Nanobody design against an HTH araC/xylS-type domain-containing protein from Paenibacillus xylanivorans

Target sequence, possibly a single domain of the protein: MQYYIRDHYPEPNLSLELVSNSAGLSSSYLGKLFKGSTGQSFSEYLNHTRLEMARELLLTTKDTAAKISETVGMYNITYFSTLFKKKYGASPSAYREQASIRGVEDDLFNGNQKSEGIGDNAD

Starting nanobody, numbered sequentially along the chain: QVQLVESGGGLVQAGGSLRLSCAASGFTYDPYAMAWYRQAPGKEREWVAAIRWFLGTTKYADSVKGRFTISRDNAKNTVYLQMNSLKPEDTAVYYCYVSTIEGYWGQGTQVTVSA

The two are predicted to dock like this:
């Protein structure tokens, strides 16, 4: 389930009902299973995933906040910016500017290295 | 106020192991990444290892690849550095760094590797 969201979070109509129907399972059953394994509702996890991936794109690309919002499946840019600021403390553009000054993101993700640990740790 | 509490440093013989911990508290906003840096006497502070908080993606300096492992416990807001096969050139003050909207440094913990 978490890996399904990780692969499909950009789809604007993604919902627990959509996933349940495609898997041939009840949404009540999958919702309970999902919350039991992750500690979050499906919609909470989806929103968290979209915002985290937006933060990633802000730090690793030059795309506008509007483009990034659409890329992660959040087509209302004003709503996206509001949620982003609430979660991370600054507007998307301000966050990008402030983070680039610190250097850690440069050390982490500057250059041609493959990520280690993609999909192998869920604590 | 943001606090970073480092522990696990000490004196160890070459070939030995140490595990550093950095417990982070007082953040208003979710961390993006946590990292370990080190500074040997007379040298500039250098990056050692980093981990993305949400994705769990890790990266290491070439000098420590295969010997050091960074990990995290999101429930405790804690990052770890497992240091194996330690060498005298690993001797340094090790600093925890946490990135949110701002960057925060720990006070450092001394690691000394004797021959």
């Amino acid at each position: 389930m978490q890996y399904y969201i990780r692969d499909h979070y950009p789809e604007p109509n993604l919902s627990l009902e959509l996933v349940s129907n495609s898997a041939g399972l009840s949404s009540s059953y999958l919702g309970k299973l999902f919350k039991g394994s992750t500690g979050q509702s499906f919609s909470e996890y989806l929103n968290h995933t979209r915002l985290e991936m937006a933060r990633e794109l802000l730090l690793t690309t030059k795309d506008t906040a509007a483009k990034i919002s659409e890329t992660v499946g959040m087509y209302n840019i004003t709503y996206f910016s509001t949620l982003f600021k609430k979660k991370y403390g600054a507007s998307p553009s301000a966050y990008r500017e402030q983070a680039s000054i610190r250097g850690v993101e440069d050390d982490l993700f500057n250059g041609n290295q493959k990520s280690e640990g993609i999909g192998d740790n869920a604590d | 106020q943001v606090q970073l509490v480092e522990s696990g440093g000490g004196l160890v013989q070459a070939g030995g192991s140490l595990r550093l911990s950095c417990a982070a508290s007082g953040f208003t906003y979710d961390p993006y990444a946590m990292a370990w840096y080190r500074q040997a006497p007379g040298k500039e502070r250098e990056w050692v290892a980093a981990i993305r908080w949400f994705l769990g993606t890790t990266k290491y300096a070439d000098s420590v690849k295969g010997r050091f492992t960074i990990s995290r416990d999101n429930a405790k807001n804690t990052v770890y550095l497992q240091m194996n096969s330690l060498k005298p050139e690993d001797t340094a003050v090790y600093y925890c760094y946490v990135s949110t909207i701002e960057g925060y440094w720990g006070q450092g913990t001394q690691v000394t590797v004797s021959a």

All structures and effects on binding described here come from computation rather than measurement.

Mutant 1. F54L+Y97L is predicted to weaken binding sharply relative to the starting design. Binder F54, in CDR2, lies against the target's helical residues H48, T49 and E52, while binder Y97, in CDR3, rests on target V104. Leucine keeps both sites hydrophobic but offers less surface than a flat ring. The mutant cannot be placed reliably on the target, and either change could be responsible.

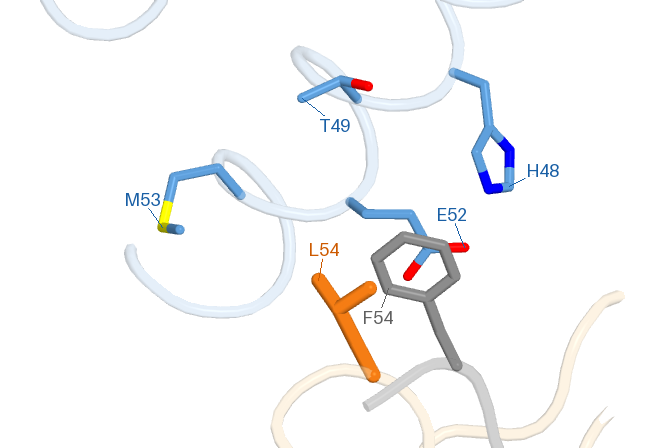
F54L beside target H48, T49, E52 and M53, with the old side chain gray, the new one orange and target residues blue. These views use one predicted model apiece and draw its polar contacts as dashes; the text counts only contacts that most of the models share.

Mutant 2. R52K+K59R+G103T outperforms the starting design in silico. In CDR2, binder K52 preserves the arginine's salt bridge to target E56 and its contact with target F109. Binder K59 hydrogen-bonds to the backbone of target N110; the arginine replacing it bonds instead to the backbone of target D107, L108 and N112, and lies along L108, F109 and G111. In CDR3, threonine packs against target R102, which glycine only grazes. The gain cannot be assigned to one change, and all three carry forward.

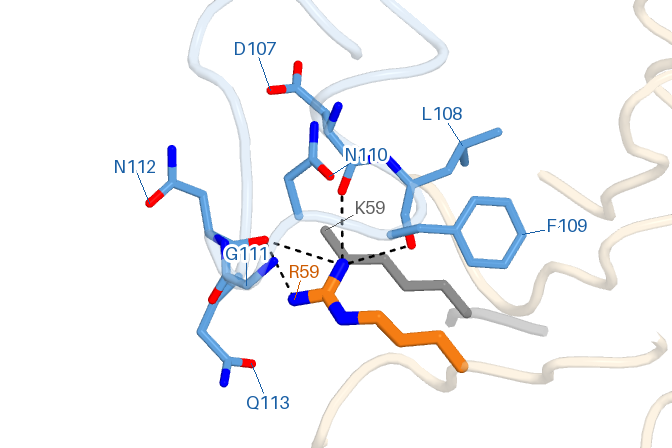
K59R with the target stretch from D107 to Q113.

Mutant 3. D30L+K52L is computed to be highly unfavorable against the best design so far. Binder D30, in CDR1, forms a salt bridge with target K87 and backbone hydrogen bonds with target R55 and K87. Leucine would relieve its closeness to the like-charged target E52, but the two changes together rule out both that salt bridge and the one from binder K52 to target E56. No dependable pose emerges, plausibly because this charged surface needs complementary charges.

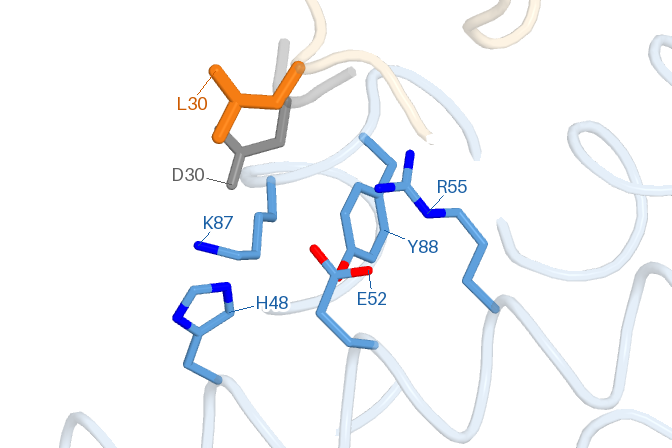
D30L overlaid on the earlier pose, near target E52, R55, K87 and Y88.

Mutant 4. P31L+Y32W+I51V underperforms by a wide margin in silico. In CDR1, the backbone of binder P31 hydrogen-bonds to target R55, and binder Y32 sits against target R55, L59 and E105 while hydrogen-bonding to E56. Binder I51, in CDR2, only brushes target F109. Losing proline may loosen the loop, and tryptophan is bulkier and lacks the hydroxyl, but the mutant's placement is too uncertain to check either idea.

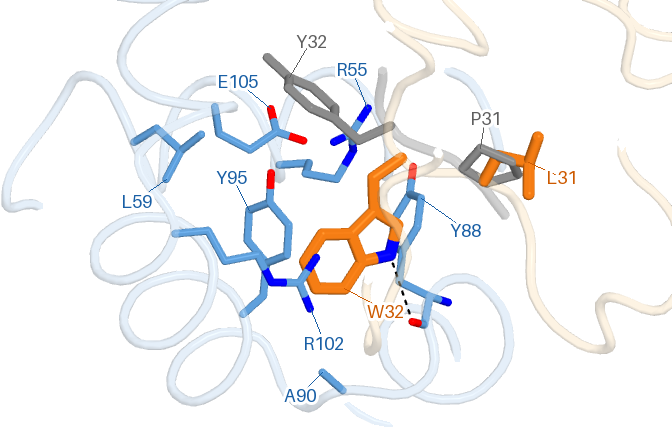
Y32W and P31L among target R55, L59, Y88, Y95 and E105.

Mutant 5. Y32M alone is predicted to weaken binding greatly. Methionine still packs against target R55, L59 and E105, but cannot reproduce the tyrosine's hydrogen bond to target E56. Binder D30 also loses its backbone bond to target R55, and binder R59 its bond to target D107. Hydrophobic filling therefore seems insufficient here: the tyrosine probably supplies both a polar anchor and a shape that seats CDR1.

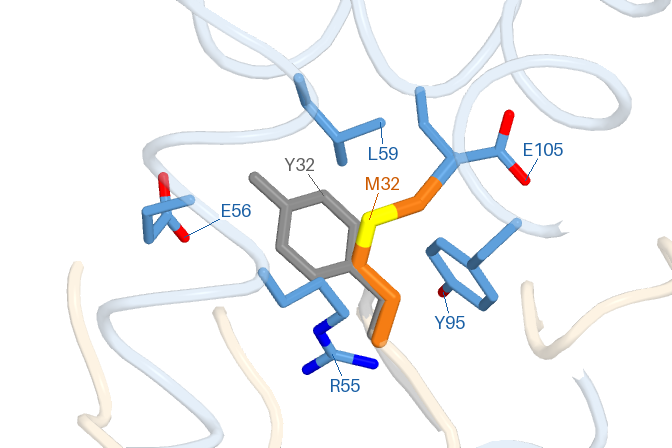
Y32M with target R55, E56, L59, Y95 and E105.

Mutant 6. E102F leaves predicted binding essentially unchanged. This CDR3 position makes only glancing contact with target R102, whether it holds an acid or an aromatic ring. Binder T100 gains a backbone hydrogen bond to the same arginine, without a clear benefit. The side chain appears peripheral, and glutamate stays.

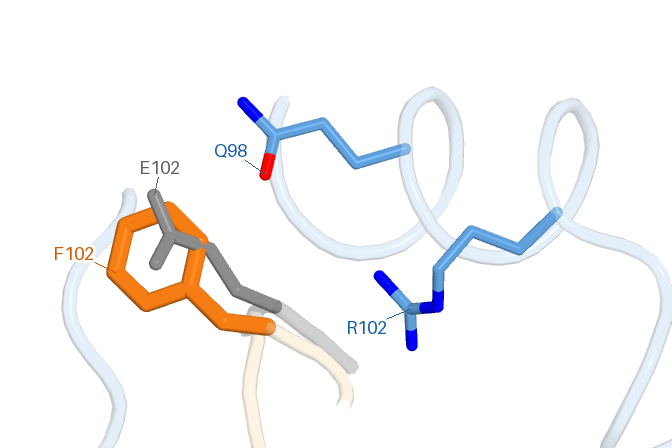
E102F near target Q98 and R102.

Mutant 7. T103Y is computed to be about neutral. Binder T103 packs against target R102, whereas the larger tyrosine hardly reaches it. Giving up that contact costs nothing evident, which suggests that this edge of CDR3 contributes little through packing. Threonine is retained.

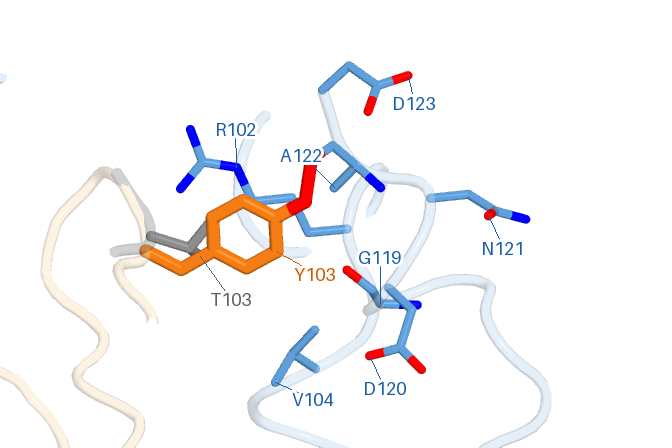
T103Y with target R102, V104 and the stretch from G119 to D123.

Mutant 8. R59Q performs on a par with the best design so far in silico. Glutamine gives up the arginine's hydrogen bonds to the backbone of target D107, L108 and N112, keeping just a light touch on F109. Binder Y97 also leaves target V104. Extensive as the arginine's network looks, it seems dispensable, and so is a doubtful explanation for the gain in mutant 2. The change is not adopted.

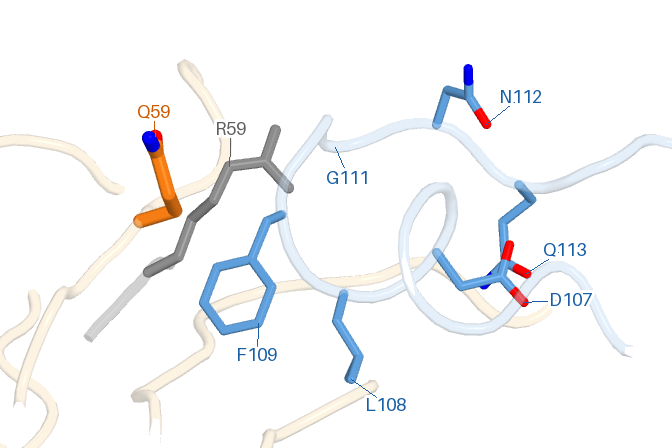
R59Q alongside target D107, L108, F109, G111 and N112.

Mutant 9. K52I+F54D+Y97I is predicted to weaken binding severely. Isoleucine at binder position 52 cannot pair with target E56. Aspartate replaces the ring that covers target R6, H48, T49 and E52, and would bring a negative charge close to that glutamate. The third change removes the aromatic side chain beside target V104. The model finds no convincing arrangement of the complex, so these liabilities cannot be separated.

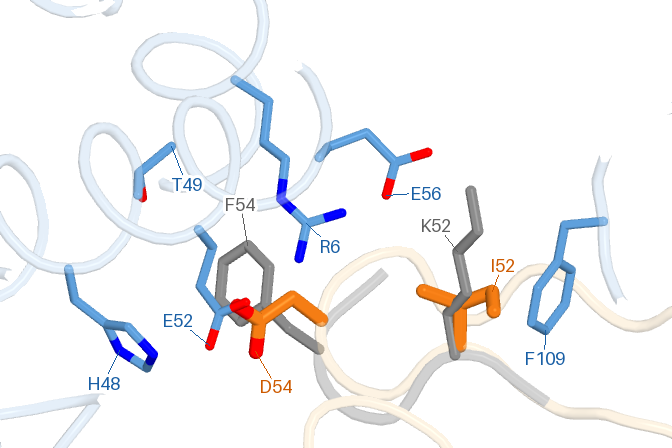
F54D and K52I superimposed on the earlier pose, with target H48, T49, E52, E56 and F109.

Mutant 10. A50Y makes no appreciable difference to predicted binding. Like the alanine, the tyrosine in CDR2 contacts target L108 and F109, but the pose shifts. Binder Y32 and A35 gain contact with target F109, while binder Y37 leaves target L108 and binder D30 loses its backbone bond to target K87. The extra bulk appears to trade contacts rather than add to them, and alanine remains.

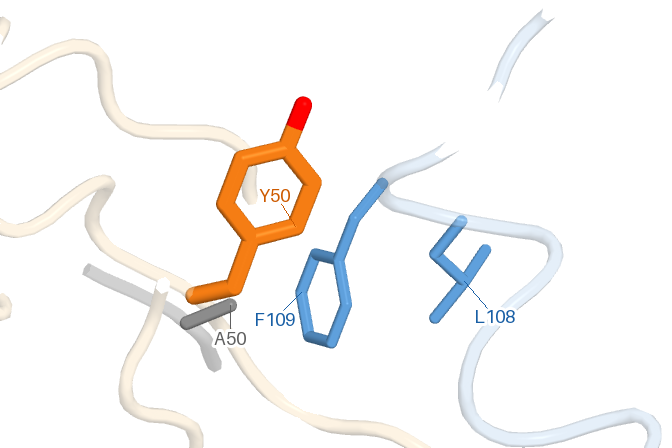
A50Y against target L108 and F109.

Mutant 11. A50L+F54L+L55T is computed to be strongly unfavorable, and its binding mode is unresolved. These CDR2 changes enlarge the side chain facing target L108 and F109, remove the ring over target T49 and E52, and put a polar group where leucine skims target M53 and E56. Since binder position 50 tolerates tyrosine and F54L also appears in mutant 1, the lost ring is the leading suspect, though it is not tested alone.

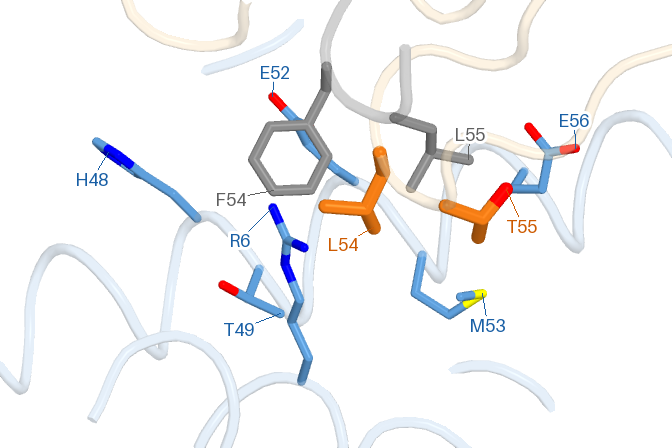
F54L and L55T near target R6, H48, T49, E52, M53 and E56.

Mutant 12. P31S+I51Y+I101W underperforms heavily in silico. Binder I101, in CDR3, fits against the target's G89–A90 loop and the helical residues Y95 and Q98, with its backbone bonded to target R102. Tryptophan may be too large for that site. Serine could also relax CDR1 beside target R55, and tyrosine adds bulk at a position scarcely touching target F109. Without a trustworthy pose, these remain possibilities.

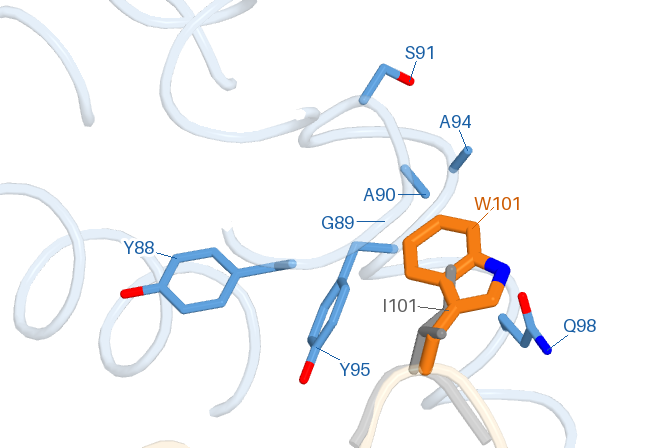
I101W placed on the earlier pose, among target Y88, G89, A90, Y95 and Q98.

Mutant 13. R59K+S99D is predicted to strengthen binding. Binder position 59 returns to lysine, shedding its backbone hydrogen bonds and keeping contact with target F109. In CDR3, binder S99 hydrogen-bonds to target E105; aspartate instead forms a salt bridge with target R102 and packs on V104. Target E105 finds new partners in a hydrogen bond from binder Y32 and a salt bridge with binder K52. Better charge pairing is a plausible source of the gain, although S99D is not isolated. Both changes enter the best design so far.

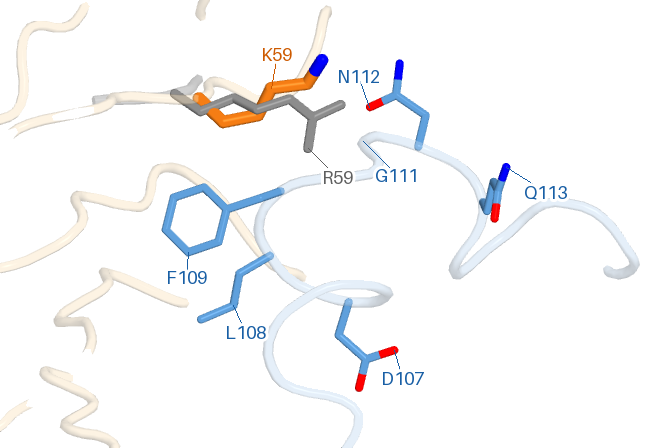
R59K next to target D107, L108, F109, G111 and N112.

Mutant 14. D30E+E102N is computed to be very unfavorable. Binder E30 keeps the salt bridge to target K87 and no longer crowds target E52, but loses its packing on target K87 and Y88. The backbone bonds from binder positions 30 and 31 to target R55 disappear, and binder Y32 leaves target L59 and V104. Asparagine, like the glutamate before it, only grazes target R102. Given the neutral E102F, the likelier cause is that the longer acid at position 30 displaces CDR1.

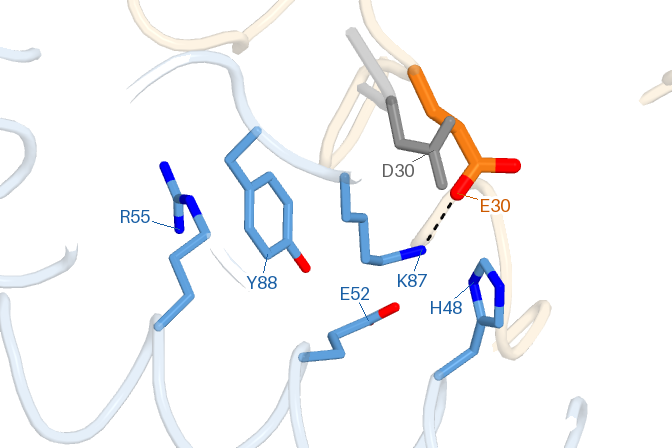
D30E with target H48, E52, R55, K87 and Y88.

Mutant 15. W53L outperforms the best design so far in silico and is carried forward. Neither tryptophan nor leucine at this CDR2 position makes a consistent contact with the target, and the only addition is binder Y29 packing against target K87. An indirect effect on loop shape is possible, but the contacts do not explain the improvement.

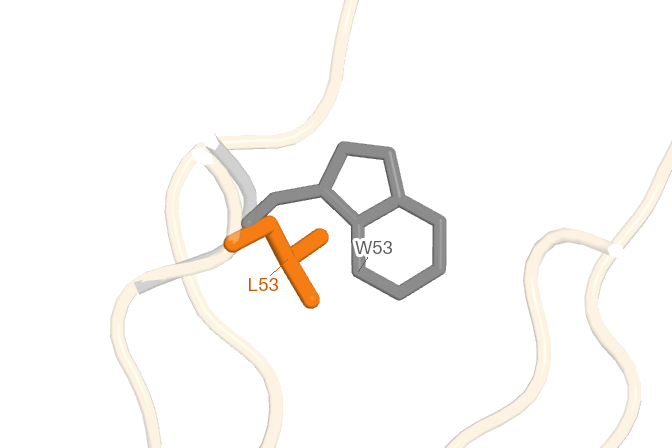
W53L, with no target residue close enough to be drawn.

Mutant 16. I51M+F54N+T103E is predicted to weaken binding markedly. Binder I51 and T103 now have only marginal contact with target F109 and R102, respectively, whereas binder F54 covers target T49, E52 and M53. A small, polar asparagine would cover that helix poorly. This fits the other replacements of F54, but the mutant has no well-defined pose and the accompanying changes may contribute.

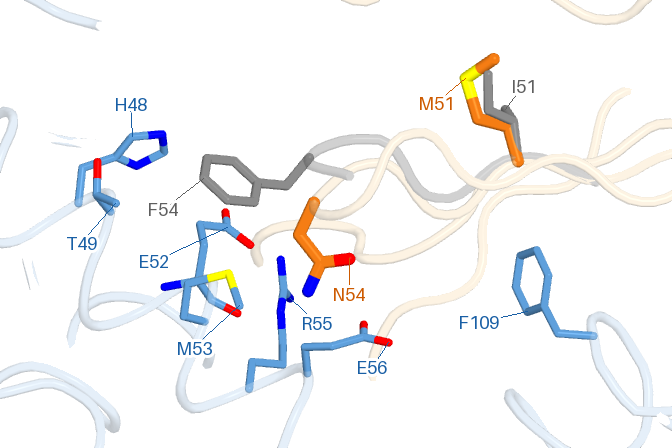
F54N and I51M overlaid on the earlier pose, with target T49, E52, M53, E56 and F109.

Mutant 17. F54T+L55E underperforms drastically in silico, with no reliable docked structure. Threonine removes most of the hydrophobic surface facing target T49, E52 and M53. Binder L55 now packs against target E56, so glutamate there would set one acid against another. Lost packing and charge repulsion are both reasonable explanations.

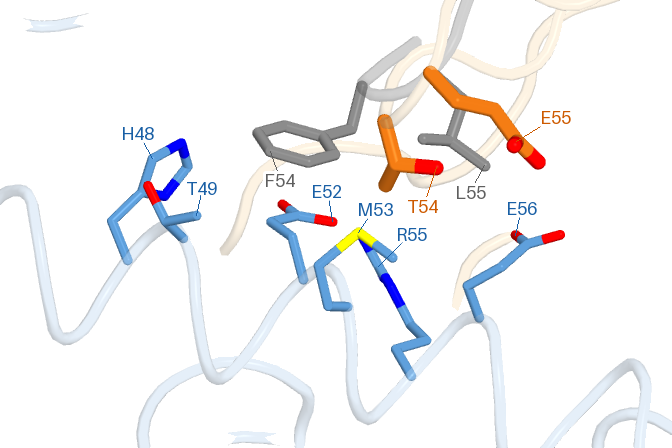
F54T and L55E superimposed on the earlier pose, along target T49, E52, M53 and E56.

Mutant 18. Y32N+T58S+I101K is computed to be deeply unfavorable. Asparagine is probably too short to replace binder Y32, which spans target R55, L59 and V104 and hydrogen-bonds to E56 and E105. Lysine puts a positive charge where binder I101 packs on target G89 and A90, close to target R102. Binder T58, in CDR2, has no lasting target contact. The mutant's position on the target is uncertain, though Y32M suggests that losing the tyrosine could be enough.

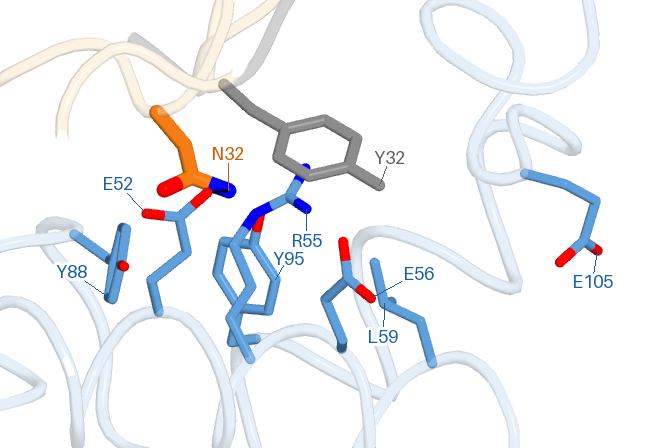
Y32N among target E52, R55, E56, L59 and E105.

The best design overall is mutant 15, which carries R52K+W53L+S99D+G103T relative to the start. It is predicted to bind much more strongly than the starting nanobody, and its interface is modelled with confidence.

Final sequence: QVQLVESGGGLVQAGGSLRLSCAASGFTYDPYAMAWYRQAPGKEREWVAAIKLFLGTTKYADSVKGRFTISRDNAKNTVYLQMNSLKPEDTAVYYCYVDTIETYWGQGTQVTVSA

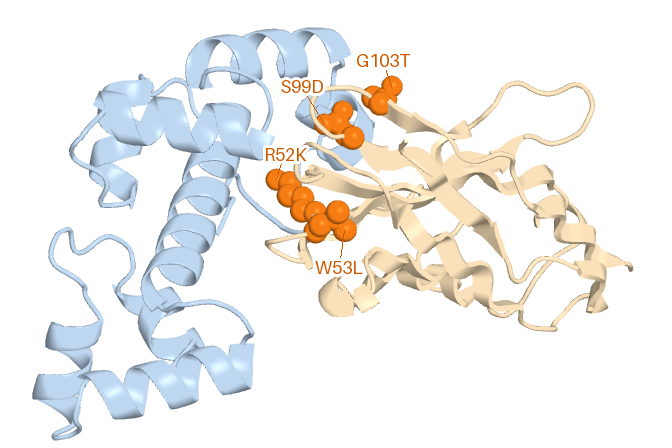
The final complex, with the target pale blue, the binder pale orange and side chains that differ from the start as orange spheres.

Against this target, the predictions favor tyrosine at binder position 32, packing between target R55, L59 and V104 and hydrogen-bonding to E56 and E105. This is the clearest requirement, because replacing it alone is computed to be so costly. They also favor a matched set of charges: a short aspartate at binder position 30 for target K87, lysine at 52 for target E56 and E105, and aspartate at 99 for target R102.

The favored design keeps phenylalanine at binder position 54 over target T49, E52 and M53, proline at 31 beside target R55, and isoleucine at 101 against target G89 and A90. Every mutant replacing one of these is predicted to bind far more weakly, though each carries other changes too. Target L108 and F109 offer a hydrophobic patch, covered by binder A33, A35, Y37, W47, A50 and Y97, where extra bulk at position 50 brings no computed gain. Leucine is preferred to tryptophan at binder position 53 for reasons that remain unclear, while positions 59, 102 and 103 appear tolerant.

The predictions argue against removing the aromatic side chains at binder positions 32 and 54, lengthening the acid at 30, exchanging salt-bridge partners for hydrophobic residues, or placing new acids beside target E52 and E56.